A nanobody against a FimD/PapC C-terminal domain

A tryptophan presents its broad aromatic ring from a strand at this site, near a methionine, a leucine and two adjacent acidic residues. The target is a FimD/PapC C-terminal domain-containing protein from Enterobacter, and the binder is a nanobody. All structures and outcomes here are a model's predictions, not bench measurements.

Target: MGYRQIATRAGNDIAGILRTPAGTPPLGAIVHLLESDQQIGMVADEGHVWLGAVEPEQQFRVTWGDNQQCRFSLPSHLENSMQLILPCQ

Starting nanobody: QVQLQESGGGLVQAGGSLRLSCAASGRTSSIYIMGWFRQAPGKEREFVAAIDWSRGSTNYADSVKGRFTISRDNAKNTVYLQMNSLKPEDTAVYYCAAFVRVGRGITTQYWGQGTQVTVSS

Predicted complex (target, then binder):
């Protein structure tokens, strides 16, 4: 249920803006790794997220409200501190 | 690195009010969201309210909109949850959370130990 503190070791660190067809996930939406369902982050205002130790093409699920969710994937090329627009559907 | 201390919980009759506080200490300069979550027995932890630390904007779960208000005191690194018109279904342990940006893009989460809110009918 809670997160452990994770130091960055491998993978990439990215900054993103999540976009849904209706706009953005709301402030406070929870970002999960799709494979493990581990909570790894929270959506800030205007869809902003910061994700660390991520891999190319990694998949995520974002949840909020009673049954609202969307999924996004990272692109095949990542660089550290990359800023991305991430469709979340 | 960040310590969160909740206070203000207790027993209250339905229709009553409580104000929760959560003081953050330690390395607080990179907090970008603070919020409140709650967990009732046998249920998953659910989102209650959040405040974006830089912009001050807020969001609430539908079940608490119009009854609960999140606010902050930047000088004290403290977030508050004013809970009005409390209902028995608001009974839960309330957890404060802080989301912190670290220098490599990792979001690190810190949680308080929780404070019990019990609303009797």
């Amino acid at each position: 249920m809670g997160y452990r503190q994770i130091a960055t070791r491998a993978g990439n660190d990215i900054a993103g803006i999540l976009r849904t067809p209706a706009g953005t996930p709301p402030l406070g939406a929870i970002v999960h790794l799709l494979e493990s369902d581990q909570q790894i982050g929270m959506v800030a205002d205007e869809g902003h997220v910061w994700l660390g130790a991520v891999e190319p093409e990694q998949q995520f699920r974002v949840t909020w409200g009673d049954n609202q969710q969307c999924r996004f994937s990272l692109p095949s090329h990542l660089e550290n501190s990359m800023q991305l627009i991430l469709p979340c559907q | 690195q960040v310590q969160l201390q909740e206070s203000g919980g207790g027993l209250v009759q339905a229709g009553g009010s409580l104000r929760l506080s959560c003081a953050a200490s330690g390395r607080t300069s990179s907090i970008y969201i603070m919020g409140w979550f709650r967990q009732a027995p046998g249920k998953e932890r659910e989102f209650v309210a959040a405040i974006d630390w830089s912009r001050g904007s807020t969001n609430y779960a539908d079940s608490v909109k119009g009854r609960f208000t999140i606010s902050r005191d930047n000088a004290k690194n403290t977030v508050y949850l004013q809970m009005n018109s409390l209902k028995p279904e608001d009974t839960a342990v309330y957890y404060c959370a802080a989301f912190v940006r670290v220098g490599r893009g990792i979001t690190t989460q810190y949680w308080g130990q929780g404070t019990q809110v019990t609303v009797s009918s």

Numbering is sequential along each chain, rather than following an antibody scheme. The nanobody's binding loops are CDR1, CDR2 and CDR3. Each round makes substitutions in the reference, the best design so far, which is initially the starting nanobody.

Round 1. Glutamate replaces Asp52 in CDR2 and lysine replaces Ile106 in CDR3, and the variant is predicted to bind more weakly. Asp52 lies against the target's Leu27 and, despite their like charges, hydrogen-bonds to the backbone of target Asp45. Ile106 rests on target Thr8. A longer acid might overshoot that backbone, but the variant has no reliable pose and either substitution could be responsible.

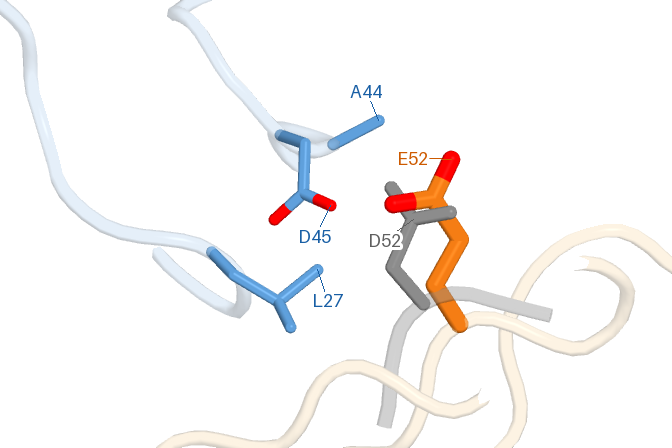
Glutamate in place of Asp52 near target Leu27, Ala44 and Asp45, with the old side chain gray, the new one orange and target residues blue. In every panel, a dashed line is a polar contact in that particular model; only those that persist from model to model count as bonds in the text.

Round 2. With glycine in place of Ile106, predicted binding is about the same, and the reference stays. The contact with target Thr8 gives way to glancing ones with target Asp13, Trp50, Leu51 and Gly52. The isoleucine side chain apparently contributes little.

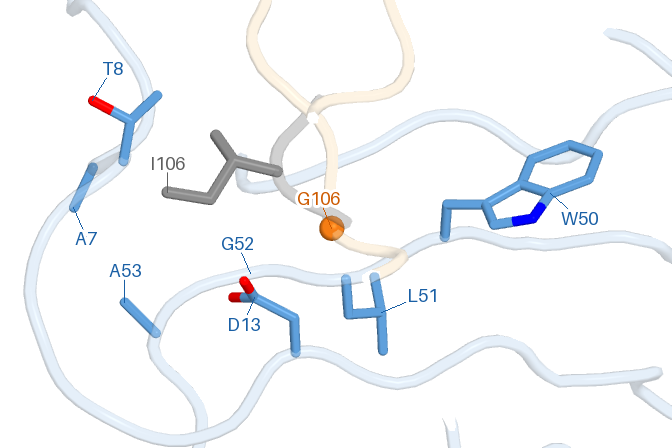
Glycine in place of Ile106, with target residues including Thr8, Asp13 and Trp50.

Round 3. Aspartates in place of Ser57 and Asn59 in CDR2 give a design predicted to bind more weakly. In the reference, Ser57 hydrogen-bonds to target Asp45, and Asn59 to the backbone of target Leu27. The variant cannot be placed with confidence, plausibly because it adds negative charge near an acidic patch.

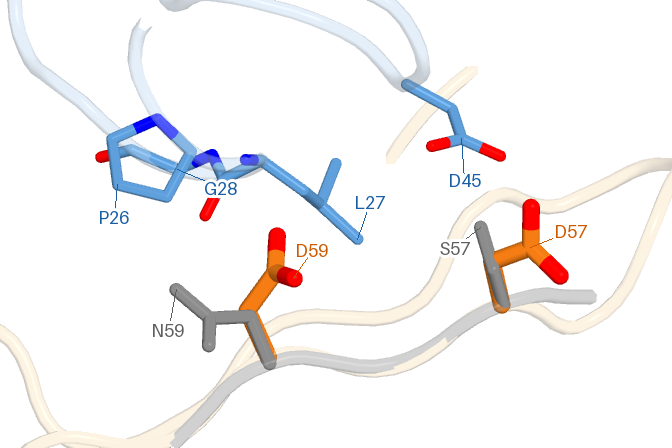
Aspartates at 57 and 59, laid onto the earlier pose beside target Pro26, Leu27, Gly28 and Asp45.

Round 4. Aspartate takes the place of Arg55 in CDR2, and proline that of Arg101 in CDR3. The pair is predicted to bind more weakly. Arg55 forms a salt bridge with target Glu46, while Arg101 lies against target Trp50. Charge reversal could turn attraction into repulsion, and proline could distort its loop, but no dependable pose emerges and the effects cannot be separated.

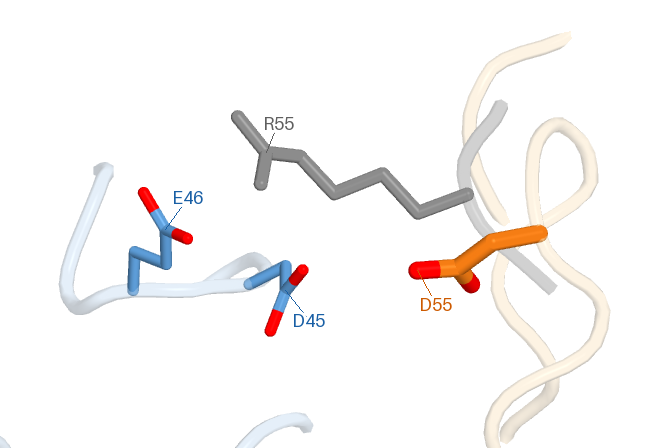
Aspartate in place of Arg55, beside target Asp45 and Glu46.

Round 5. With arginine in place of Ile33 in CDR1, the nanobody is predicted to bind more weakly. Ile33 nestles among the target's nonpolar Leu27, Met42 and Ala44. The variant's position is uncertain, but a long, charged side chain probably fits this greasy patch poorly.

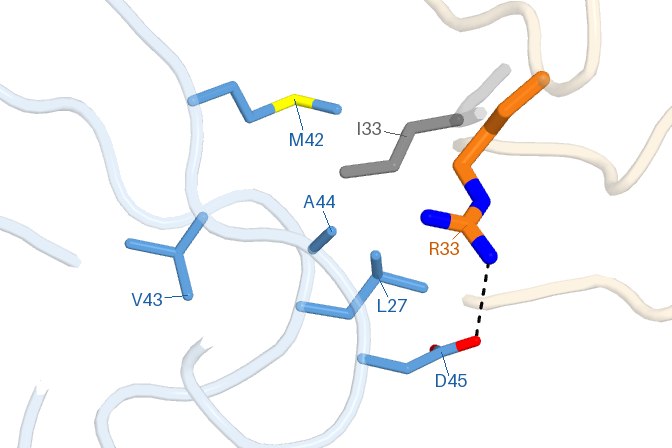
Arginine in place of Ile33, with target Leu27, Met42, Val43, Ala44 and Asp45.

Round 6. Isoleucine in place of Ser57 is predicted to make the nanobody bind more weakly. Serine's hydroxyl hydrogen-bonds to target Asp45, which a hydrocarbon side chain cannot do. That loss, or the added bulk, may be why the model finds no convincing arrangement.

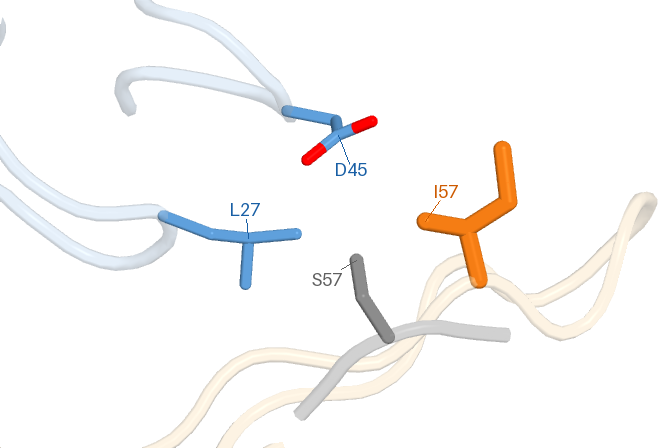
Isoleucine in place of Ser57, near target Leu27 and Asp45.

Round 7. Histidine replaces Tyr32 in CDR1, and this design is predicted to bind more weakly. Tyrosine lies against target Ala44 and Trp50 while hydrogen-bonding to the backbone of target Met42. The shorter histidine probably cannot do both jobs, though there is no trustworthy pose to check.

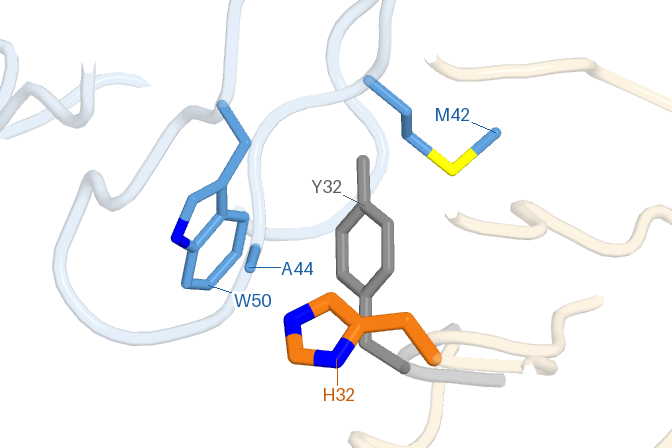
Histidine in place of Tyr32, with target Met42, Ala44 and Trp50.

Round 8. A variant with lysine in place of Asp52, alanine in place of Thr58 and histidine in place of Arg101 is predicted to bind more weakly. Thr58, in CDR2, only grazes target Leu27, so disturbing Asp52's hydrogen bond or Arg101's contact with target Trp50 seems the likelier cause. The pose is unresolved, and a positive charge facing target Asp45 is evidently no guarantee of improvement.

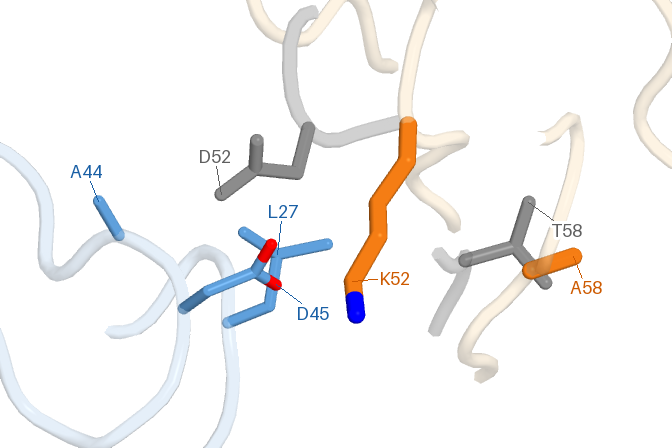
Lysine at 52 and alanine at 58, near target Leu27, Ala44 and Asp45.

Round 9. Tyrosine replaces Asp52, asparagine replaces Ser57, and glutamine replaces Tyr110 in CDR3. The result is predicted to bind more weakly. Tyr110 merely brushes target Gln5, whereas the other two hydrogen-bond to target Asp45. Larger side chains may crowd that aspartate, although the model settles on no clear complex.

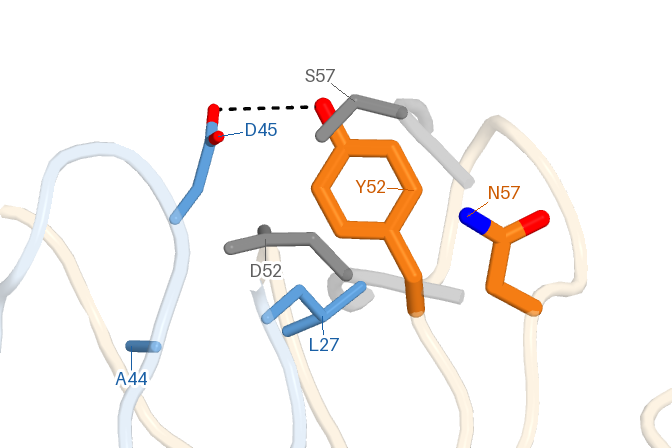
Tyrosine at 52 and asparagine at 57, near target Leu27, Ala44 and Asp45.

Round 10. Carrying only aspartate in place of Asn59, the nanobody is predicted to bind more weakly. Asparagine's amide can donate a hydrogen bond to the backbone of target Leu27, whereas the similarly shaped carboxylate cannot. The pose again becomes unreliable, so this substitution alone could account for round 3.

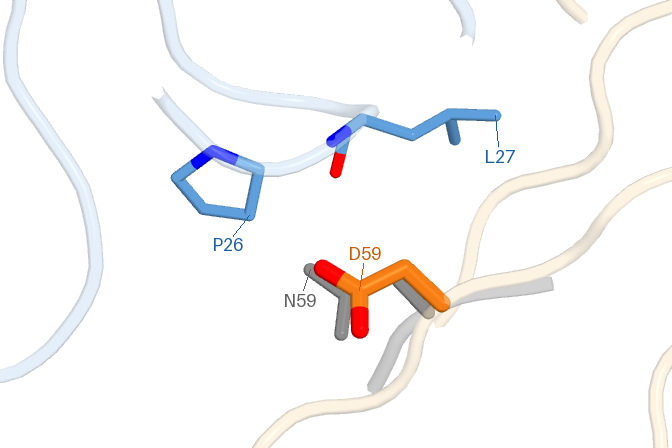
Aspartate in place of Asn59, beside target Pro26 and Leu27.

Round 11. With leucine in place of Ile106 and aspartate in place of Thr108 in CDR3, the design is predicted to bind more tightly and becomes the reference. The pose shifts. Leu106 skims target Arg9, and position 108 moves from the fringe of target Gln5 and Ile6 to that of Ile40, Leu51 and Gly52. Binder Ser57 settles against target Asp45, while Ile33 loses target Ala44 and Asp52 loses target Leu27. These contacts do not clearly explain the gain.

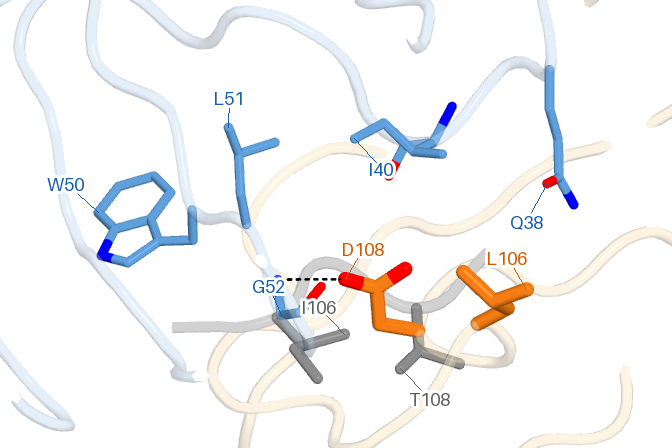
Leucine at 106 and aspartate at 108, with the old binder laid onto the new pose near target Gln38, Ile40, Trp50, Leu51 and Gly52.

Round 12. Lysine replaces Arg55, while in CDR3 tyrosine replaces Phe99, glutamate replaces Val102 and serine replaces Gly103. This combination is predicted to bind more tightly, and all four substitutions carry forward. Lys55 makes the salt bridge to target Glu46 that arginine no longer makes in the shifted pose. Tyr99 covers target Gly41 and Met42 as phenylalanine does. Positions 102 and 103 stay at the edge of target Asp13, with Glu102 also grazing target Arg9. Ile33 and Asp52 recover their lost contacts, and binder Ala50 meets target Leu27. No single substitution can take the credit.

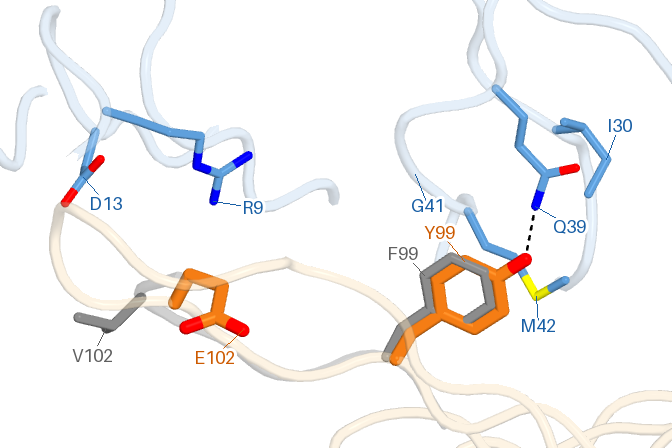
Tyrosine at 99 and glutamate at 102, with target residues including Arg9, Asp13, Gly41 and Met42.

Round 13. Valine in place of Ile33 yields a nanobody predicted to bind more tightly, and it becomes the reference. Valine keeps the contacts with target Leu27, Met42 and Ala44, so these alone do not explain the change. Taken with round 5, the result suggests a snug space that suits a compact nonpolar side chain.

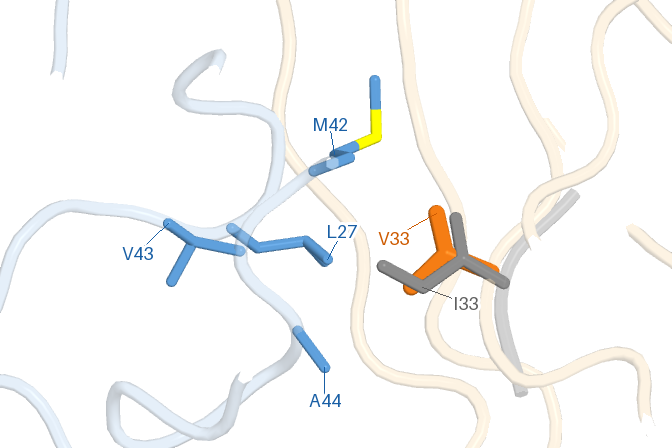
Valine in place of Ile33, with target Leu27, Met42, Val43 and Ala44.

Round 14. Serine replaces Asp52, and in CDR3 valine replaces Glu102, glycine replaces Leu106 and aspartate replaces Gln109. The variant is predicted to bind more weakly and is set aside. Ser52 still hydrogen-bonds to target Asp45, but the backbone bond is gone, as is Gln109's bond to the backbone of target Gln39. Val102 has no steady partner, and Gly106 makes only light contacts. As the pose shifts, binder Thr107 bonds to the backbone of target Trp50, but Val33 loses target Leu27 and Tyr99 loses target Gly41. The losses may together outweigh relieving the like-charge pairing at 52.

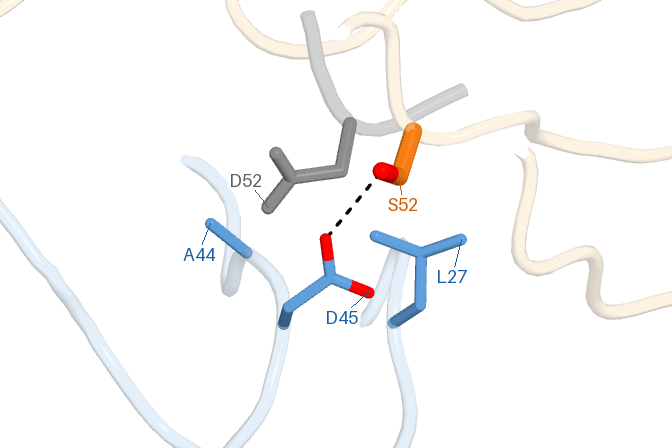
Serine in place of Asp52, near target Leu27, Ala44 and Asp45.

Round 15. With asparagine in place of Lys55, isoleucine in place of Gly105 in CDR3 and glycine in place of Leu106, the design is predicted to bind more tightly and takes over as the reference. Asn55 trades the salt bridge for a hydrogen bond to target Asp45, Ile105 grazes target Thr8, and Val33 slips from target Leu27 and Ala44. Where Leu106 has no steady contact, Gly106 hydrogen-bonds through its backbone to target Arg9. Binder Asp108 gains a salt bridge to that arginine, and binder Arg104 a hydrogen bond to target Asn80. Better anchoring of CDR3 plausibly outweighs the losses.

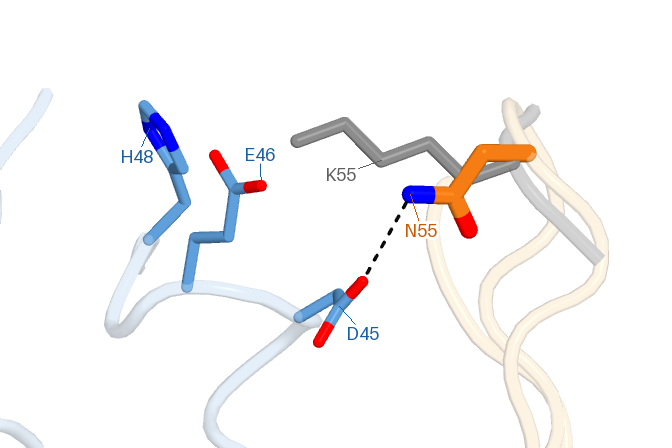
Asparagine in place of Lys55, beside target Asp45, Glu46 and His48.

Round 16. Valine replaces Met34 in CDR1, and lysine returns in place of Asn55. The pair is predicted to bind more tightly, and both are kept. Lys55 lies along target Asp45 and restores the salt bridge to target Glu46, while binder Arg104 comes to rest against target Asp13. The salt bridge is the simplest explanation, but position 34, which has no steady target contact before or after, could act indirectly.

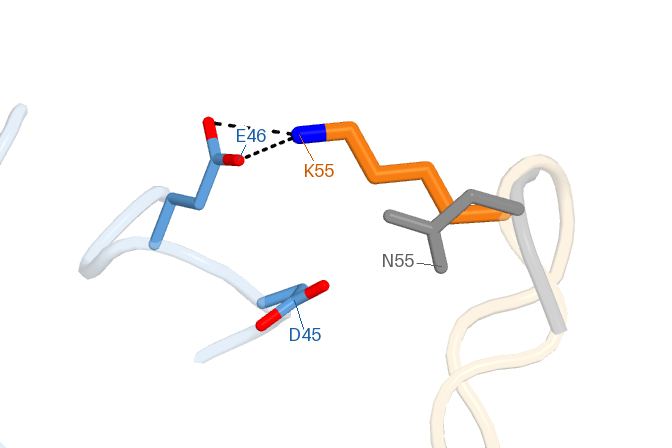
Lysine in place of Asn55, beside target Asp45 and Glu46.

The round 16 design is the best overall. It has a confidently modelled interface and is predicted to bind far more tightly than the starting nanobody.

Final nanobody: QVQLQESGGGLVQAGGSLRLSCAASGRTSSIYVVGWFRQAPGKEREFVAAIDWSKGSTNYADSVKGRFTISRDNAKNTVYLQMNSLKPEDTAVYYCAAYVRESRIGTDQYWGQGTQVTVSS

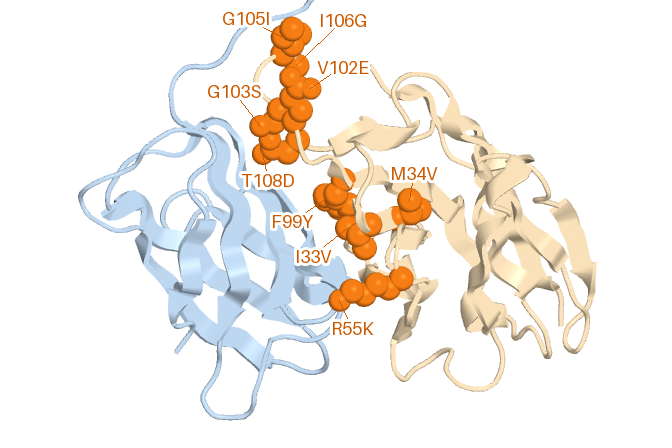
The final complex, with the target pale blue, the binder pale orange and side chains that differ from the start as orange spheres.

The predictions favor a binder that covers the target's nonpolar patch and pairs with the polar groups around it. Over target Met42, Ala44 and Trp50, that means tyrosine at 32, a compact hydrophobic residue at 33, an aromatic ring at 99 and arginine at 101, supported by framework Phe37 and Phe47. Around target Leu27, Asp45 and Glu46, the favored design holds small hydrogen-bonding residues (Asp52, Ser57 and Asn59) and a positive Lys55. In CDR3, Ser103, Arg104, Gly106 and Asp108 engage target Arg9 and Asp13 through hydrogen bonds and salt bridges, while Gln109 bonds to the backbone of target Gln39.

The predictions disfavor arginine at 33, histidine at 32, isoleucine at 57 and aspartate at 59. Replacing Asp52 or Arg101, or putting an acid at 55, also looks risky, though those substitutions appear only alongside others.